# Nanobody design against an AraC-type DNA-binding domain protein

The target is an AraC-type DNA-binding domain-containing protein from Bacillota.

Target sequence, possibly a single domain of the protein: MWDYFKPELTKRLSELSVDDSTSARVRSILTELLPSGEFTIDDVAKKLGYSKRTLQRKLSSENSTFQKQLNSTREVLALNYLQNTDMTTSDIAYLLGYQEFNSFLRAFSIWKGMSISEYREKMNK

Starting nanobody, numbered sequentially along the chain: EVQLVESGGGLVQTGDSLRLSCAASGSLSDAYWTAWFRQAPGKQRELVARVTRSGSIIYADFAKVRFTISRDTAKQTVYLQMSSLRPEDTAVYYCAVPLGLLLYWGQGTQVTVSS

Here is the predicted structure of the unmutated complex.
């Protein structure tokens, strides 16, 4: 159930300075939409009742972009899958909407400053 | 829990067409998406095409022009129509379905395109 990842994402979101910002609302919606495969900016804007242009403007006013919010949400979900499931790293990548495994590996290295293999070893210790 | 069985692969010549099928043993109505992936020898598995529950479709760049994904929910079957096949399309083709927190895979069907 996707629902048991919600507490960790809620915790990550509550660590932000603005809980009702457009950025926070986008991340909350993305936790639901990422597993569905329908997580374009248009999909998220529709959920918020905004046009794409309006969503872009609101995120820009918060010094952010849709891509930044997508990356942040993917990182939190990836860590939750790693911590709470036995999914392979490739299955995690595909569930997060990456078309190629190497794209996920590159993103993970940027997020954590280490490879996913190194990260898994650290968690087991 | 679902079991997926791919079929329709085979040996073909450059320029040929093939239609792959993925039959599910259970209902796909709760699946968020259904997708085709492929894995060539020595390469990592890559997305070919994905169709969501609402019918939205994403194709990999190499597939956009030559391949078509479709779904028959009444038959619990997902199809991949491949045209203008090239030797670089040689791979094992897998269908995949996320249900719950698991990603289910079929056994794969081999597609071999001779020059």
């Amino acid at each position: 159930m996707w629902d048991y990842f919600k507490p960790e994402l809620t915790k990550r979101l509550s660590e932000l300075s603005v809980d009702d910002s457009t950025s926070a609302r986008v991340r909350s919606i993305l936790t639901e939409l990422l597993p569905s495969g329908e997580f374009t900016i248009d999909d998220v804007a529709k959920k918020l009742g905004y046009s794409k242009r309006t969503l872009q403007r609101k995120l820009s006013s918060e010094n952010s972009t849709f891509q930044k919010q997508l990356n942040s949400t993917r990182e939190v979900l990836a860590l939750n899958y790693l911590q709470n499931t036995d999914m392979t790293t490739s299955d995690i990548a595909y569930l997060l909407g990456y078309q190629e495994f190497n794209s996920f590996l590159r993103a993970f290295s940027i997020w954590k400053g280490m490879s996913i293999s190194e990260y898994r070893e650290k968690m087991n210790k | 829990e679902v079991q997926l069985v791919e079929s329709g692969g085979g040996l073909v010549q450059t320029g040929d067409s093939l239609r792959l099928s993925c039959a599910a043993s259970g209902s796909l109505s709760d699946a968020y998406w259904t997708a085709w992936f492929r894995q060539a020898p020595g390469k990592q598995r890559e997305l070919v095409a994905r169709v969501t529950r609402s019918g939205s479709i994403i194709y990999a760049d190499f597939a956009k022009v030559r391949f078509t994904i479709s779904r028959d929910t009444a038959k619990q079957t997902v199809y991949l129509q491949m045209s203008s096949l090239r030797p670089e399309d040689t791979a094992v083709y897998y269908c995949a379905v996320p249900l719950g927190l698991l990603l289910y895979w079929g056994q794969g069907t081999q597609v071999t395109v001779s020059s």

All structures and binding outcomes here come from computation, and none has been measured.

## CDR2 and the target's G37–E38 loop

The first design makes the mutation R50->P in the binder's CDR2, where the arginine hydrogen-bonds to the backbone of target G37. The variant's predicted interaction loses strength against the incumbent, meaning the best design so far, here the starting nanobody. The binder settles into a different pose, with P50 lying against target Y94. Proline cannot donate a hydrogen bond and constrains the backbone, and either property could account for the loss.

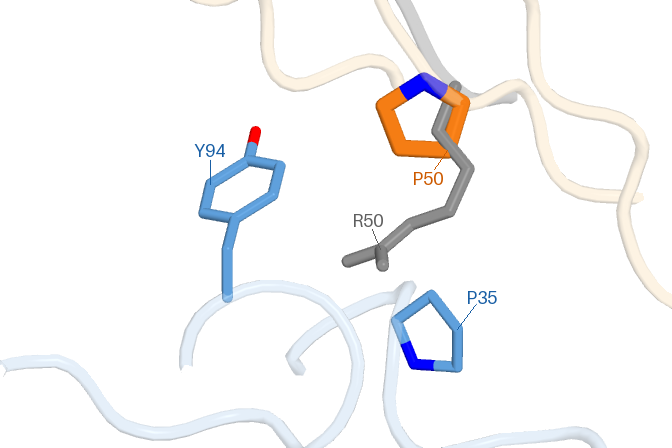
R50->P near target P35 and Y94, with the old side chain in gray, the new one in orange and target residues in blue. The close-ups each come from a single predicted structure, whose polar contacts are dashed; the text follows the consensus of the predictions, so the two can differ.

The next design is T52->L + I58->T, both in CDR2. Binder T52 rests against target E38 and hydrogen-bonds to it, while I58 only grazes target Q99. Modeling suggests that with this pair the binder loses affinity for the target. L52 sits against target G37 and E38 without the hydrogen bond, and T58 still grazes Q99. Elsewhere, binder L47 loses its backbone hydrogen bond with target Q99, binder L103 comes off target Y94, and binder E46 is no longer near the like-charged target E100. Removing a hydroxyl from beside a carboxylate is a plausible cost, though the two mutations are not tested apart.

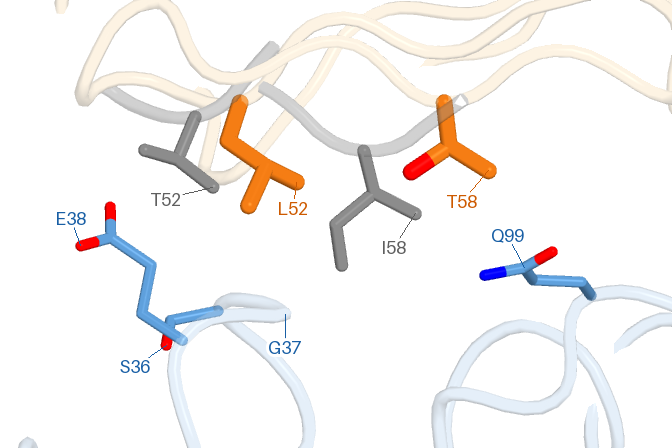
T52->L + I58->T with target S36, G37, E38 and Q99.

R50->T puts a small polar residue in place of the arginine that bonds to the backbone of target G37. With it in place, the binder is predicted to underperform the incumbent. The pose changes again, and T50 makes only faint contact with target P35 and L95. Since threonine and proline both fall short, the likely requirement is a donor long enough to reach G37 and hold the binder in position.

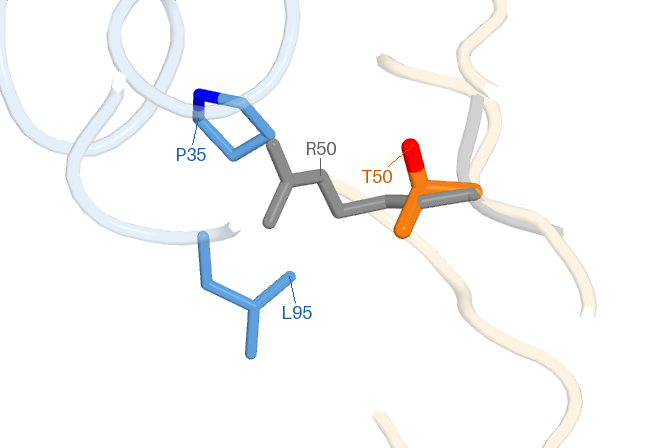
R50->T with target P35 and L95.

S56->F enlarges a CDR2 serine that just brushes target E38. The modeled complex suggests that this loosens binding relative to the incumbent. F56 does press against E38, but a nonpolar ring offers a carboxylate little and may shield it from water. The starting CDR2 sequence is kept.

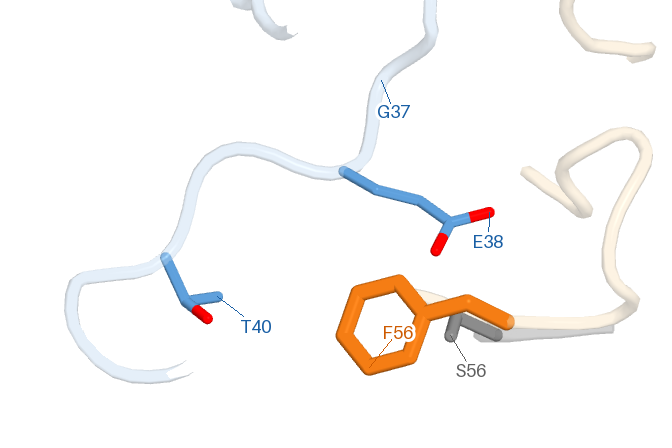
S56->F with target G37, E38 and T40.

## CDR3 and CDR1 against the target's helices

L103->G removes a CDR3 side chain that lies against target D91 and Y94. Of the two, the incumbent and this variant, the better predicted binder is the incumbent, by a wide margin. The variant has no reliable pose from which to read contacts. Glycine presumably leaves a gap over the Y94 ring and makes the loop more flexible.

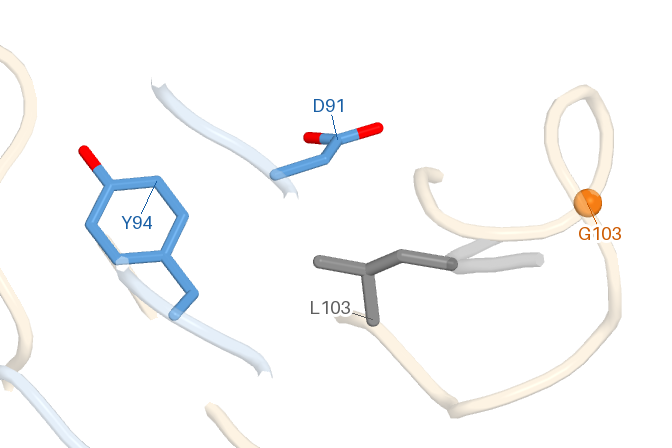
L103->G with target D91 and Y94.

W33->F shrinks a CDR1 tryptophan that lightly touches target P35, S36, G37, Y94 and L95. The predicted interaction loses a great deal of strength against the incumbent, and the binder can no longer be placed with confidence. Such light contacts do not readily explain so large an effect. The indole may fill the space between the two stretches of target, or support the binder's own loops, in a way the smaller ring cannot.

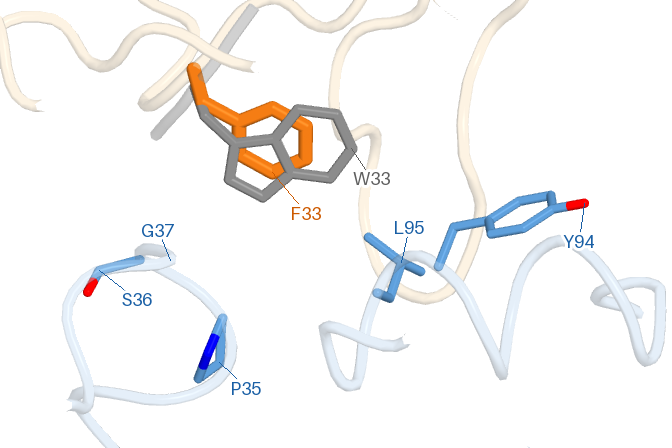
W33->F with target P35, S36, G37, Y94 and L95.

L103->T gives the position facing target D91 and Y94 a short, polar, beta-branched side chain. Modeling suggests that the binder loses much of its affinity, and no dependable pose emerges. Together with the glycine result, this implies that the site needs the reach and nonpolar surface of leucine.

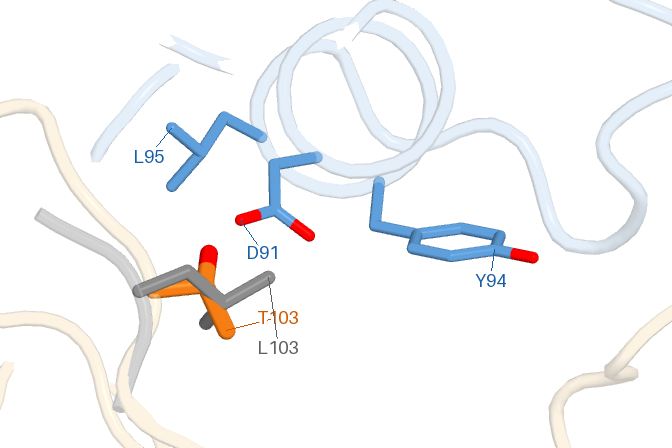
L103->T with target D91, Y94 and L95.

Y32->N + L101->G alters CDR1 and CDR3 together. Binder Y32 lies against target W2, P35 and S36, and binder L101 against target M1, W2 and F5. With both mutations in place, the binder is predicted to underperform the incumbent badly, and its placement is uncertain. The pair removes both large side chains that meet the target's N-terminus, but this design alone cannot show which loss matters.

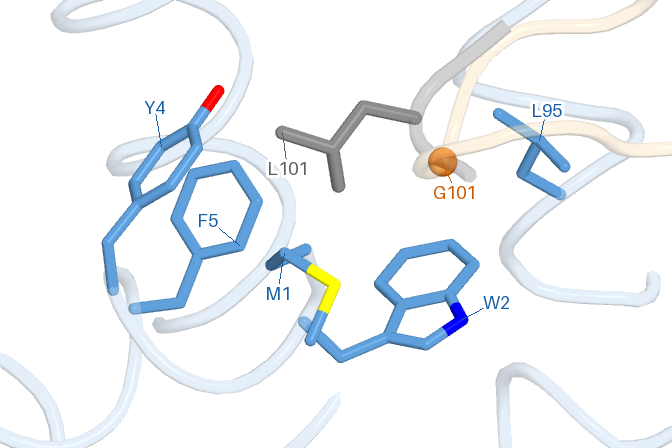
L101->G with target M1, W2, Y4, F5 and L95.

Y32->T + R53->Q replaces the same tyrosine, with its contacts to target W2, P35 and S36, along with a CDR2 arginine that has no lasting contact with the target. The model suggests that the pair greatly loosens binding compared with the incumbent, and it gives no trustworthy pose. Threonine may fit poorly against target P35, or the loss of positive charge near target E38 may hurt. The two effects cannot be separated, and the starting nanobody remains the incumbent.

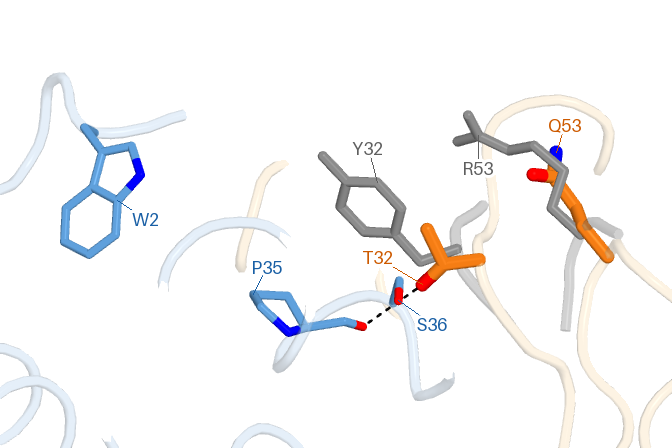
Y32->T + R53->Q with target W2, P35 and S36.

P98->A changes a CDR3 proline that sits at the edge of contact with target L95. Between the incumbent and this variant, the better predicted binder is the variant, which becomes the new incumbent. A98 touches L95 just as lightly, so the contacts at this position do not explain the gain. Releasing proline's backbone constraint may let CDR3 settle more comfortably.

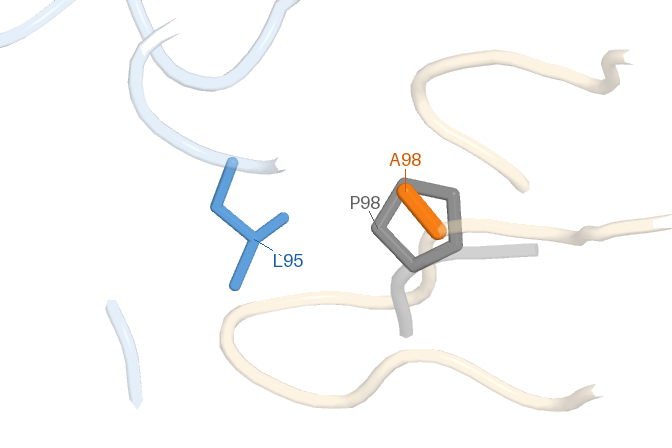
P98->A with target L95.

Y32->F, made with A98 in place, removes the hydroxyl from a tyrosine that now rests on target P35 and S36. The predicted interaction keeps about the strength of the incumbent. F32 covers the same two residues, so the hydroxyl appears to contribute little. The mutation is not carried forward.

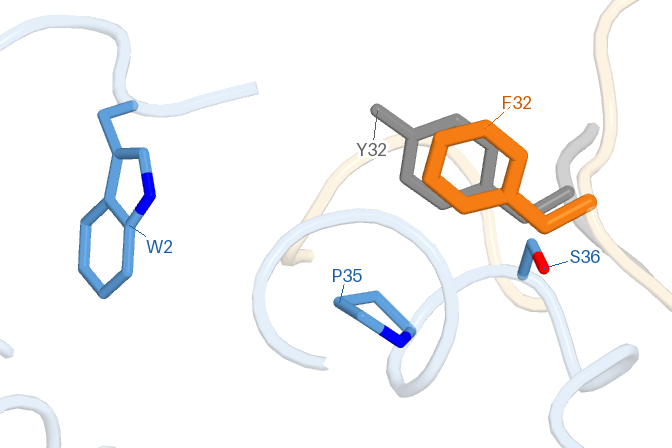
Y32->F with target W2, P35 and S36.

Y32->N, this time on its own, replaces the ring over target P35 and S36 with a small amide. Modeling suggests that the binder gains affinity, and this design becomes the incumbent. N32 keeps both contacts and adds a hydrogen bond to the backbone of P35. Binder W33 gives up the bond it makes to that backbone in the previous incumbent and leans against target L95 instead.

An amide suits an exposed backbone group, and the handover may free the tryptophan for nonpolar packing. The result also casts suspicion on L101->G in the earlier pair, although that design still had proline at binder position 98.

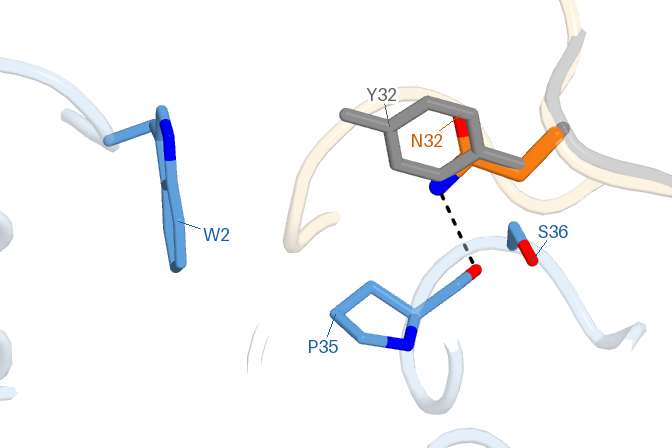
Y32->N with target W2, P35 and S36.

## The rim of the interface and neighboring contacts

I58->L + L102->R combines a CDR2 position that grazes target Q99 with a CDR3 position that has no persistent target contact. With both in place, the binder is predicted to outperform the incumbent, and both are carried forward. L58 still grazes Q99, R102 just reaches target L95, and binder W33 loses its packing against L95. These contacts do not account for the improvement. Arginine may suit an exposed position near acidic target residues such as D91, but no salt bridge appears and neither mutation can be credited alone.

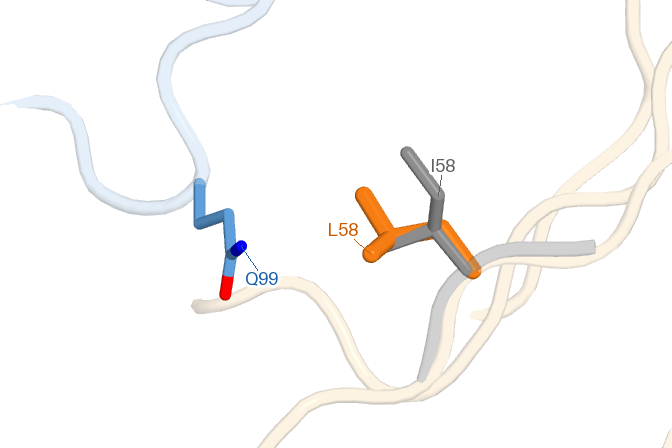
I58->L with target Q99.

T34->S trims a methyl group from a CDR1 residue that makes no regular contact with the target. The modeled complex suggests that binding is essentially unchanged from the incumbent. S34 also stays clear of the target, which fits the neutral result, and the threonine is kept.

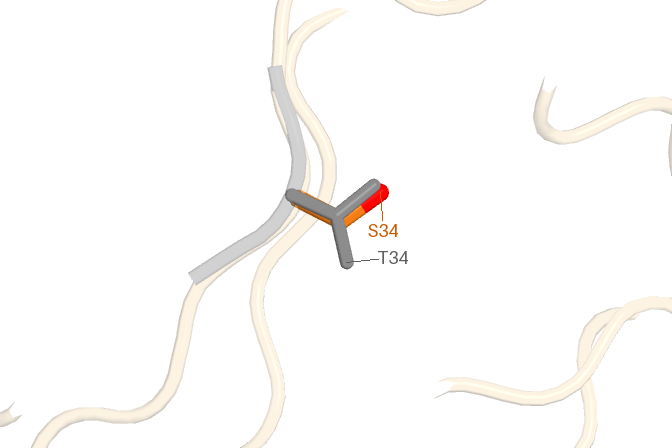
T34->S, with no target residue close enough to be drawn.

R102->L + L103->I changes two adjacent CDR3 residues. Binder R102 brushes target L95, and L103 lies against target D91 and Y94. Of the incumbent and the variant, the incumbent is by far the better predicted binder. L102 has no stable target contact, and I103 keeps D91 but loses Y94.

Earlier incumbents tolerate leucine at 102, so position 103 is the likelier source of so large a drop, though it is not isolated here. Isoleucine is as large and as nonpolar as leucine but branches closer to the backbone. Like glycine and threonine, it may be unable to cover the Y94 ring.

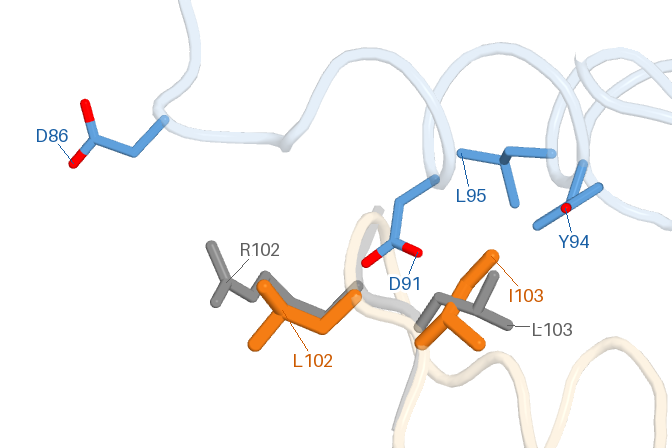
R102->L + L103->I with target D86, D91, Y94 and L95.

T52->Y + R53->Y places two aromatic rings in CDR2. Binder T52 rests on target G37 and E38 and hydrogen-bonds to E38, which binder R53 touches lightly. The predicted interaction loses a great deal of strength against the incumbent. Y52 still lies against both target residues, but it bonds to the G37 backbone instead of E38, and Y53 has no sustained contact. Binder R50 loses its own bond to G37, while binder S56 gains one to E38.

The bulky Y52 may displace R50, and losing R53 removes a positive charge near the glutamate, so either mutation could be responsible. Neither is kept.

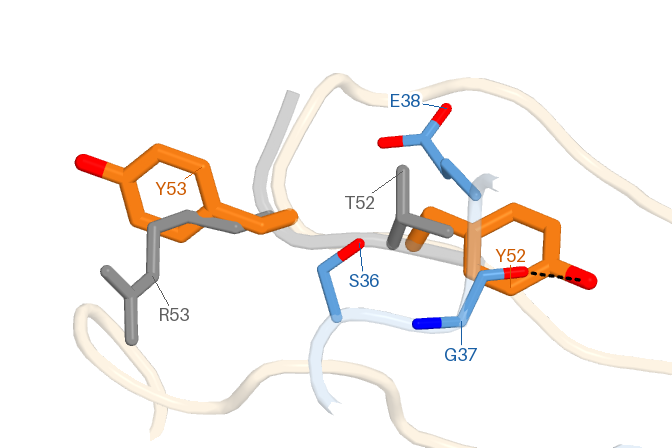
T52->Y + R53->Y with target S36, G37 and E38.

## The whole interface

The best design overall carries Y32->N + I58->L + P98->A + L102->R. It is predicted to bind far better than the starting nanobody, and its interface is modeled with confidence.

Final sequence: EVQLVESGGGLVQTGDSLRLSCAASGSLSDANWTAWFRQAPGKQRELVARVTRSGSILYADFAKVRFTISRDTAKQTVYLQMSSLRPEDTAVYYCAVALGLRLYWGQGTQVTVSS

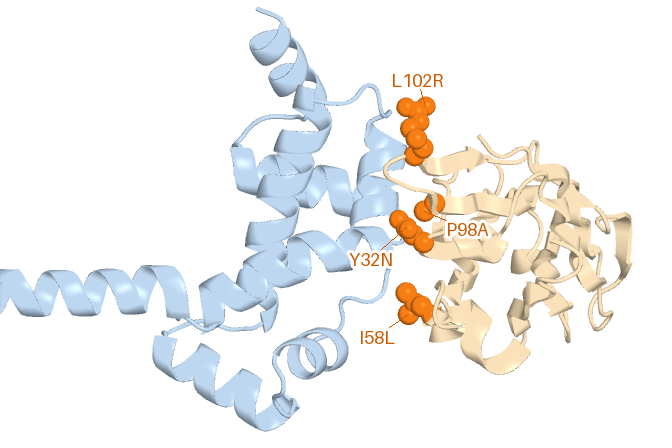
The whole final complex, with the target in pale blue, the binder in pale orange and the side chains that differ from the start as orange spheres.

The predictions favor a binder that covers target Y94 with nonpolar side chains. Binder L103 and the framework residues F37 and W105 do this, while W105 also hydrogen-bonds to target D91 and the backbone of binder R45 bonds to Y94. Binder L47 adds a backbone pairing with target Q99, and binder L101 now rests on target Y81. These framework contacts are never mutated, so their individual worth is untested.

Along the target's P35–E38 stretch, the predictions favor well-placed hydrogen-bond donors. These are the long R50 for the G37 backbone and the small hydroxyls of T52 and S54 for E38, with asparagine at binder position 32 against P35. Tryptophan is preferred at binder position 33 and alanine over proline at 98, while L58 and R102 are supported only as a pair.

The computed results argue against shortening R50, shrinking W33, or putting glycine or a beta-branched residue at 103. They also disfavor crowding target E38 with bulky aromatic or nonpolar side chains, even where these add contact.